A phenylalanine on a strand of the Mce-associated membrane protein offers its ring to a 92-residue minibinder, which also reaches the target's loops and a helix rich in alanine and glutamate. All structures and outcomes here are computed, not measured.

Target sequence: MVLAVVGTISAFALTANRDDQAATGSGPSPTPSVTATPAPAAPPTVAGEIDADEAQLTIQTALAAPIGTAGTSADLAAVLKDVAVDAYAAEVEAQWQELISQGWSIDGSPTLVSTEVTSLSADAEPPTAEITACVDSSAVTMLDANGDPIGDDSAKTPRALHLFTLIQGTDDIWRISAHGFPNDPTC

Starting binder: MKKKYPSLQFYASSESIELHKEFFQKLAKEYGVEYDEAKNSMSYEEKMKIVKEVPFEKSGEVLKEFTEEQVEEIKSAYEMVKLRVKLYEAKQ

Co-folded model of the target and the binder:
């Protein structure tokens, strides 16, 4: 059986995935100052300030981070660079190691049903915000190495209140630094 | 093969959050590990503190209060917190 030699893909694969396609969207990136693409409403960033809409976008971006595409710890660090720090980054890395070691995959991402800034310490170093969010995970599918669903498929709704701590780096980017659950996580 | 339990980040139901909290609170009380009762959420930091002080092998008495299926989920949760401790300390 010589199916292993079917790899005569050189010309076709090379044409389709030349070099740094990871930077495929890197058209004229080097001089980006005038890119007038209407960005999705990037939240206004004022040092030490964040509102519920900005917190929601920040958390949604972090929860949608494509950790499943990371093949190495360096790849994961790049995926998390602007979204996670401290204990939360360690939490996500632990999740990632579980995926890699078990051959699991994730499809979809959680959605935020509601978001509230419950505390803001604008004068802290770093500036710090506490966020309560109702997170719905019904759009998430996790599969094992055989492609079979993982998790409890009983009649439970995968929805709960999550607590997030966000801190603003010196680069003005807000990142999740800590994650937990309130005493009553029902939502 | 038995069910596998993903991290709460992606499949957090109230039932699983309460199960994990109940186990860690009972473990902390059994072995005298202090935690901030005002938070009462059994935060990631509190779970890490408990895991650093109480090996899973010492959880046998606490585990008797849970069903076999609950114990499998609890074991998975404990190991995930242990991994987070290892990763967090490696970055210090």
């Amino acid at each position: 059986m010589v199916l292993a030699v079917v790899g005569t893909i050189s010309a076709f694969a090379l044409t389709a995935n030349r070099d740094d396609q990871a930077a495929t969207g890197s058209g004229p990136s080097p001089t980006p100052s005038v890119t007038a693409t209407p960005a999705p409403a990037a939240p206004p960033t004022v040092a030490g300030e964040i509102d519920a809409d900005e917190a929601q976008l920040t958390i949604q971006t972090a929860l949608a981070a494509p950790i499943g595409t990371a093949g190495t710890s360096a790849d994961l660090a790049a995926v998390l660079k602007d979204v996670a720090v401290d204990a939360y980054a360690a939490e996500v890395e632990a999740q990632w190691q579980e995926l890699i070691s078990q051959g699991w995959s994730i499809d979809g991402s959680p959605t935020l049903v509601s978001t509230e800034v419950t505390s803001l310490s604008a004068d802290a170093e770093p500036p710090t915000a506490e966020i309560t969010a109702c997170v719905d995970s019904s759009a998430v599918t996790m599969l094992d190495a055989n492609g079979d669903p993982i998790g409890d498929d009983s009649a439970k709704t995968p929805r709960a209140l999550h607590l997030f701590t966000l801190i603003q780096g010196t680069d003005d980017i807000w990142r999740i630094s800590a994650h937990g659950f309130p005493n009553d996580p029902t939502c | 093969m038995k069910k596998k339990y993903p991290s709460l980040q992606f499949y957090a139901s109230s039932e699983s959050i309460e199960l994990h909290k109940e186990f860690f609170q009972k473990l902390a009380k059994e072995y005298g590990v202090e935690y901030d009762e005002a938070k009462n959420s059994m935060s990631y930091e509190e779970k890490m503190k408990i895991v650093k002080e109480v090996p899973f092998e010492k959880s046998g008495e606490v585990l008797k209060e849970f069903t076999e299926e609950q114990v499998e989920e609890i074991k998975s949760a404990y190991e995930m917190v242990k991994l987070r401790v290892k990763l967090y300390e490696a970055k210090q």

Each trial makes one swap in the working design, the best binder so far.

What becomes of binding with glutamate 15 to glutamine, where the binder's first helix rests against target Lys156? Predicted binding is unchanged. Glutamine keeps that contact, suggesting the negative charge is dispensable.

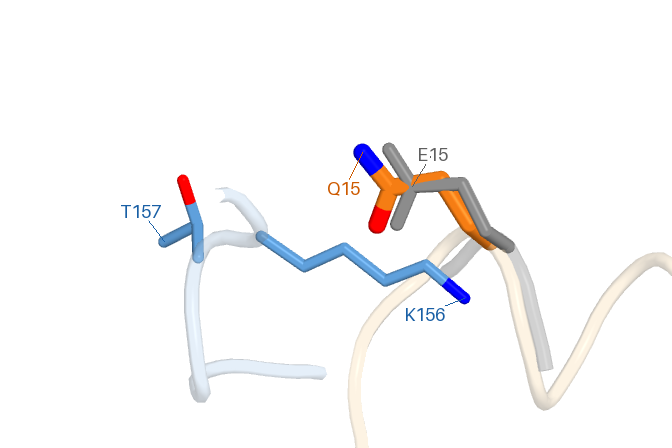
Glutamate 15 (old side chain, gray) to glutamine (new, orange), with target Lys156 and Thr157 (blue). Here and below, any dashes link polar atoms that lie close in one sampled model; the description keeps to bonds found in a majority of the models.

Would I regret ordering asparagine 40 to threonine, at a loop position with no lasting target contact? Not really; modelled binding is much the same. Threonine grazes target Leu163, Phe181 and Asn183. Binder Ser41 gains a hydrogen bond while binder Tyr11 loses one, perhaps an even trade.

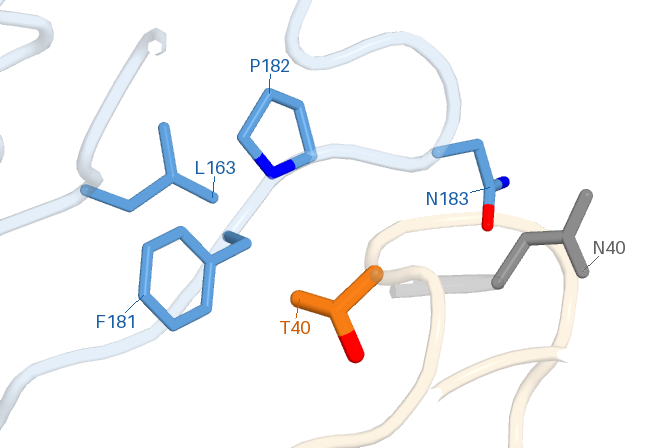
Asparagine 40 to threonine, with target Leu163, Phe181 and Asn183.

Does binding rise after leucine 87 to arginine, where the binder's fourth helix meets target Glu93 and Ala94? No, the prediction stays flat. Arginine forms a salt bridge with Glu93 and reaches target Gln97, but leaving Ala94 may offset this.

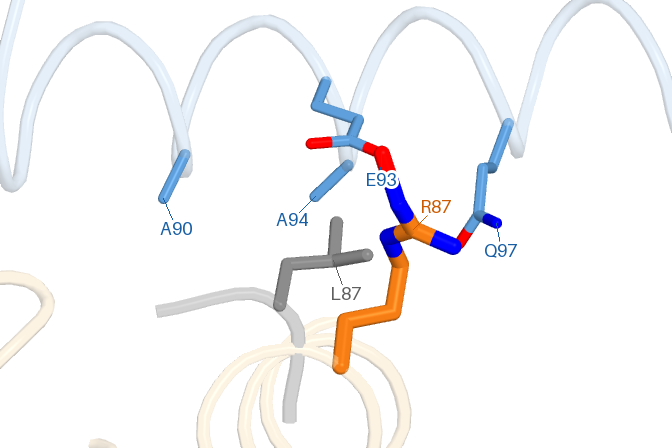
Leucine 87 to arginine, with target Glu93, Ala94 and Gln97.

Does alanine 12 to tyrosine, in a loop lying against target Phe181, reduce binding? No, computed binding holds. Tyrosine finds no stable partner, and binder Phe10 loses some packing. The contacts do not explain why this is tolerated.

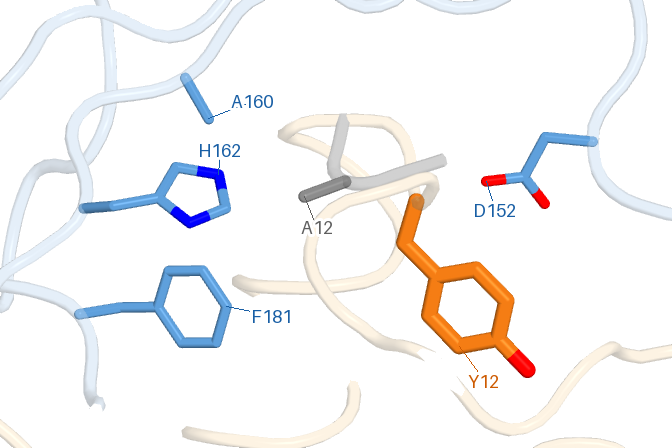
Alanine 12 to tyrosine, with target His162 and Phe181.

How does binding respond to serine 13 to leucine, at a loop position skimming target Lys156 through Arg159? It is predicted to stay level. Leucine settles against target Lys156 and Pro158, and binder Ser14 gains a backbone hydrogen bond with target Thr157. Hydrogen bonds lost elsewhere may cancel the benefit.

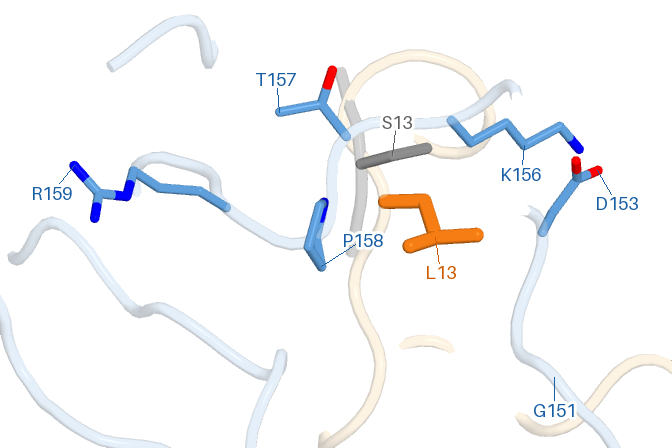
Serine 13 to leucine, with target Lys156, Thr157 and Pro158.

Is tyrosine 88 to valine a swap I'd regret, where the ring covers target Asp86, Ala87 and Ala90? Not really; expected binding is unchanged. Valine only brushes Ala90, so the ring's packing seems to contribute little.

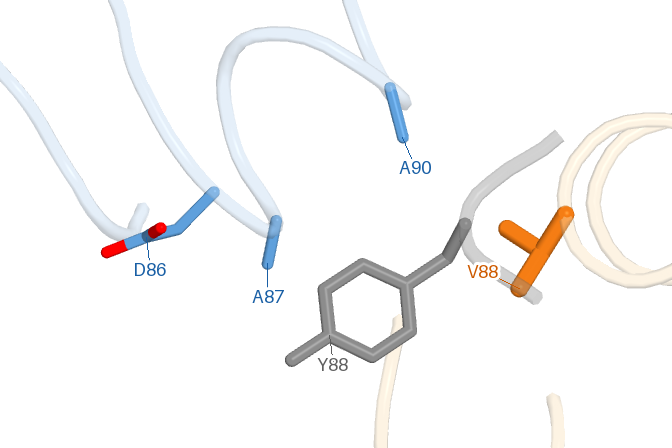
Tyrosine 88 to valine, with target Asp86, Ala87 and Ala90.

Does binding rise after serine 14 to valine, where the binder's first helix lightly touches target Arg159, Pro185 and Thr186? Yes, predicted binding rises greatly, and the swap enters the working design. Valine nestles against target Thr157, Pro185 and Thr186, with a backbone hydrogen bond to Thr157. That bond also appeared with binder Leu13 without a gain, so the branched, nonpolar side chain is the likelier cause.

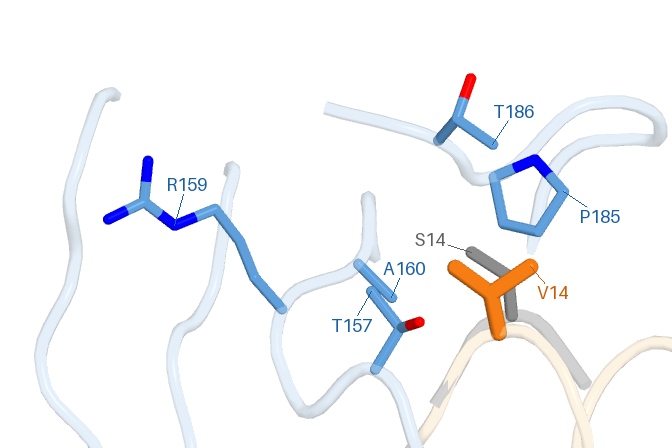
Serine 14 to valine, with target Thr157, Pro185 and Thr186.

Does phenylalanine 10 to tyrosine weaken binding, where the loop's ring sits among target Ile67, Gln95 and Ile106? No, binding holds in the model. Tyrosine keeps those neighbours, adds target Pro110 and hydrogen-bonds through its backbone to target Ser137. Either aromatic ring apparently fits.

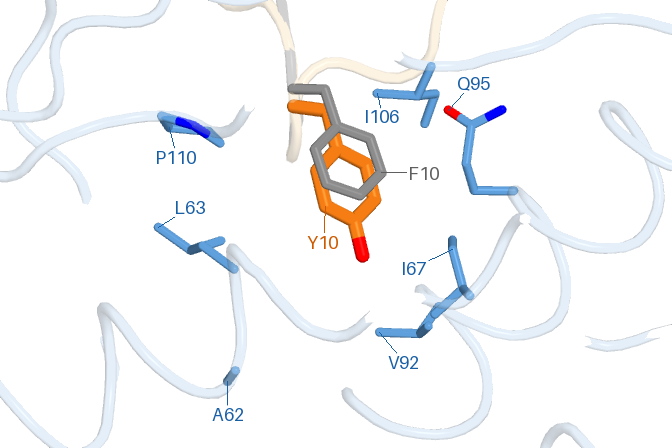
Phenylalanine 10 to tyrosine, with target Ile67, Gln95, Ile106 and Pro110.

What follows from arginine 84 to isoleucine, where the fourth-helix arginine touches target Ala94 and forms a salt bridge with target Glu91? Computed binding improves, and the swap is kept. Isoleucine lies against target Ala90, Glu91 and Ala94. The alanine methyl groups probably suit a compact hydrophobic partner better than a flexible, charged one, even without the salt bridge.

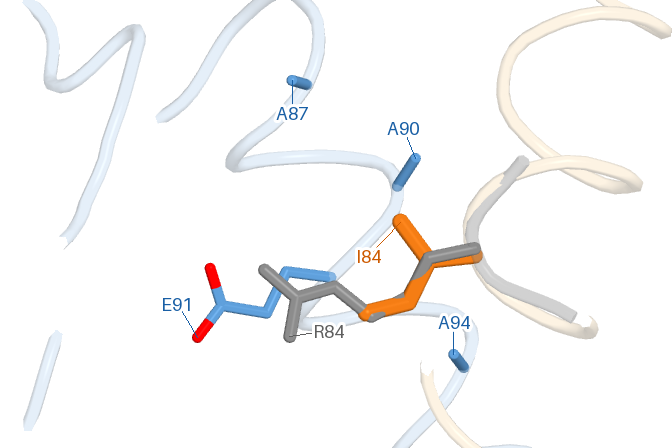
Arginine 84 to isoleucine, with target Ala90, Glu91 and Ala94.

Would I regret ordering isoleucine 17 to phenylalanine, where the first helix presses on target Phe181 and Pro185? Probably; predicted binding gets worse, so isoleucine stays. Phenylalanine touches the same partners. Its larger ring may fit less comfortably, though the contacts alone do not show why.

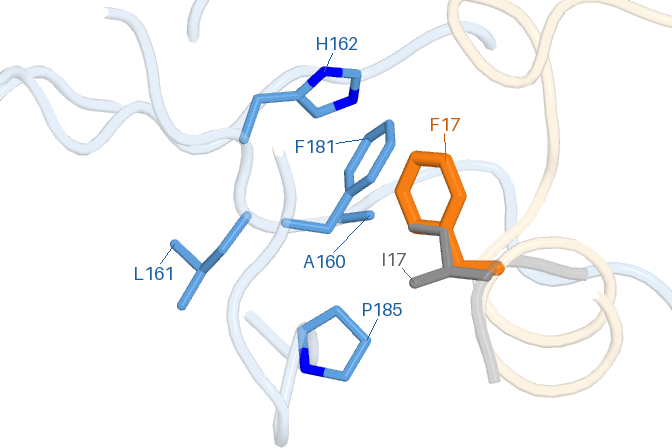
Isoleucine 17 to phenylalanine, with target Phe181 and Pro185.

Does binding increase with lysine 21 to asparagine, where the first-helix lysine hydrogen-bonds to the backbone of target Asn183? Yes, modelled binding rises, and the working design takes the swap. Asparagine hydrogen-bonds to Asn183 and to the backbone of target Phe181 and Pro182. Its short amide, both donor and acceptor, plausibly matches this stretch better than lysine, which only donates.

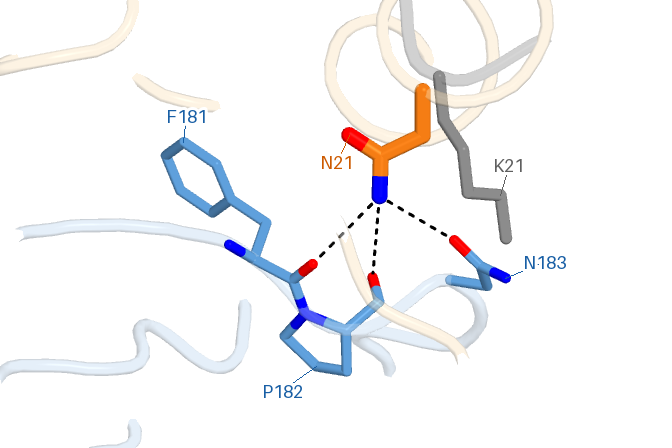
Lysine 21 to asparagine, with target Phe181, Pro182 and Asn183.

Does asparagine 40 to glycine reduce binding, now that this residue shares a backbone hydrogen bond with target Asn183? No, it is expected to hold. Glycine keeps the bond, which needs no side chain, consistent with the earlier tolerance of threonine.

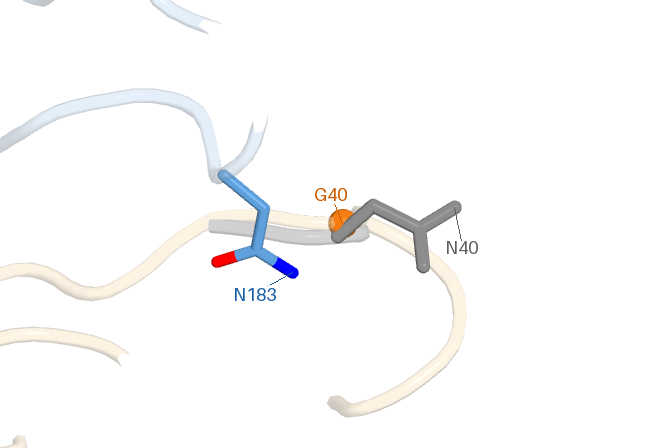
Asparagine 40 to glycine, with target Asn183.

How does leucine 87 to glutamate affect binding, where leucine contacts target Glu93, Ala94 and Gln97? The prediction is unchanged. Glutamate touches target Ala90, Glu93 and Ala94, bringing like charges together. Water may screen the repulsion.

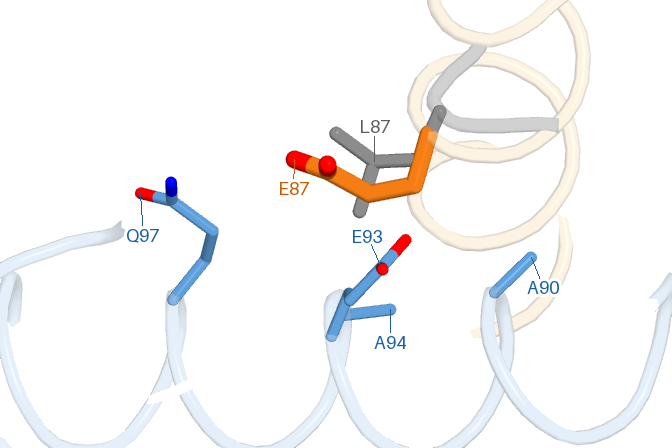
Leucine 87 to glutamate, with target Ala90, Glu93 and Ala94.

Is glutamate 45 to phenylalanine an order I'd regret, where the binder's second helix leans on target Ala87? Not really; computed binding is about the same. The ring hardly reaches Ala87, so it probably buries little surface.

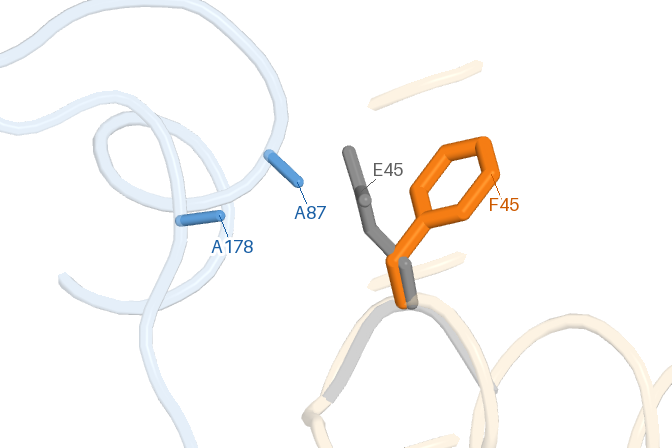
Glutamate 45 to phenylalanine, with target Ala87 and Ala178.

Does binding rise after lysine 91 to leucine, where lysine forms a salt bridge with target Glu93? No, it stays flat in the model. Leucine makes no lasting contact, suggesting that this ion pair near the binder's end adds little.

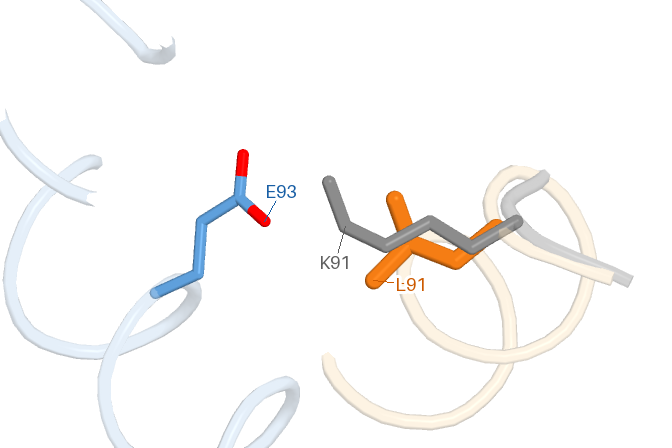
Lysine 91 to leucine, with target Glu93.

Does leucine 87 to methionine, beside target Glu93, Ala94 and Gln97, reduce binding? No, predicted binding holds. Methionine trades Gln97 for target Ala90. With positive, negative and nonpolar side chains all ranking alike, this position looks permissive.

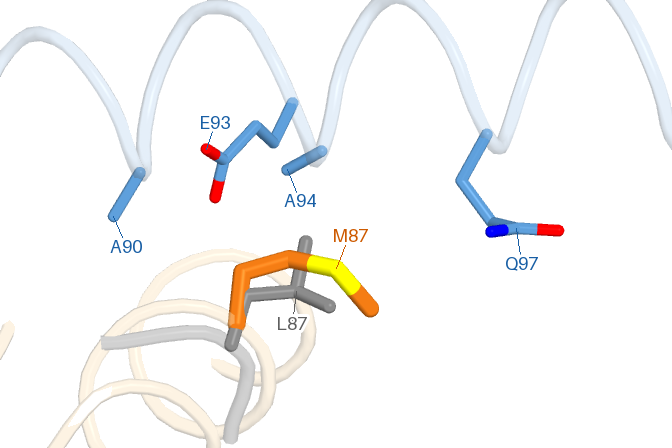
Leucine 87 to methionine, with target Ala90, Glu93, Ala94 and Gln97.

What happens with serine 43 to histidine, where a binder strand brushes target His179 and Gly180? Modelled binding is unchanged. Histidine lies against both and target Leu163, but the added contact may be too superficial to matter.

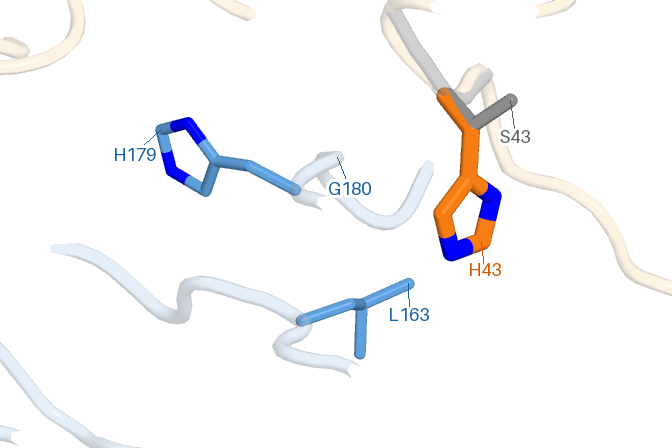
Serine 43 to histidine, with target Leu163, His179 and Gly180.

Would I regret ordering leucine 83 to methionine, where the fourth helix rests on target Ala94? Not really; expected binding stays level. Methionine covers the same alanine, and either nonpolar side chain seems sufficient.

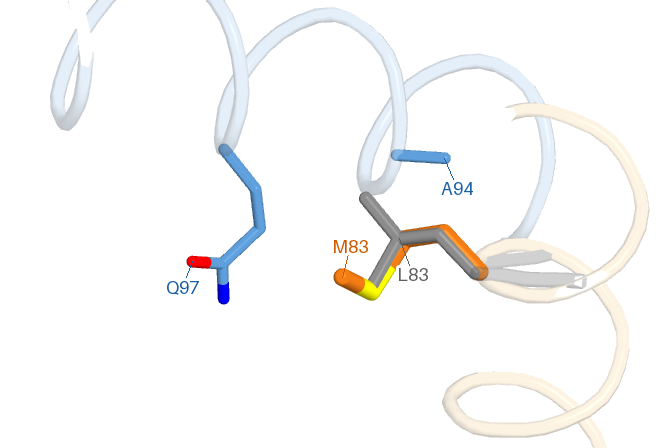
Leucine 83 to methionine, with target Ala94 and Gln97.

The best design combines serine 14 to valine, arginine 84 to isoleucine and lysine 21 to asparagine. Its interface is modelled with confidence, and it is predicted to bind far better than the start.

Final binder: MKKKYPSLQFYASVESIELHNEFFQKLAKEYGVEYDEAKNSMSYEEKMKIVKEVPFEKSGEVLKEFTEEQVEEIKSAYEMVKLIVKLYEAKQ

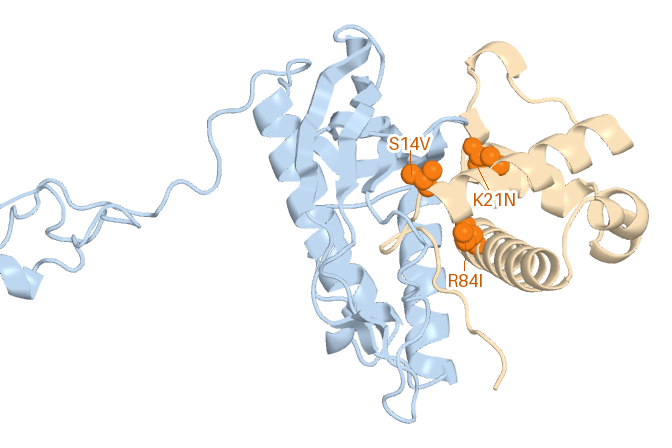
The final complex, with the target pale blue, the binder pale orange and the changed side chains as orange spheres.

Against this target, the predictions favor compact, branched hydrophobic side chains: binder Val14 between target Thr157 and Pro185, binder Ile17 against target Phe181, and binder Ile84 on the target helix around Ala90. They also favor a short amide at binder position 21, hydrogen-bonding along target Phe181 to Asn183. Either aromatic tried at binder position 10 serves the patch around target Ile67 and Ile106.

The predictions argue against phenylalanine at binder position 17. They give little reason to pursue salt bridges with target Glu91 or Glu93, or to add bulk at binder positions 12, 13, 43 or 45.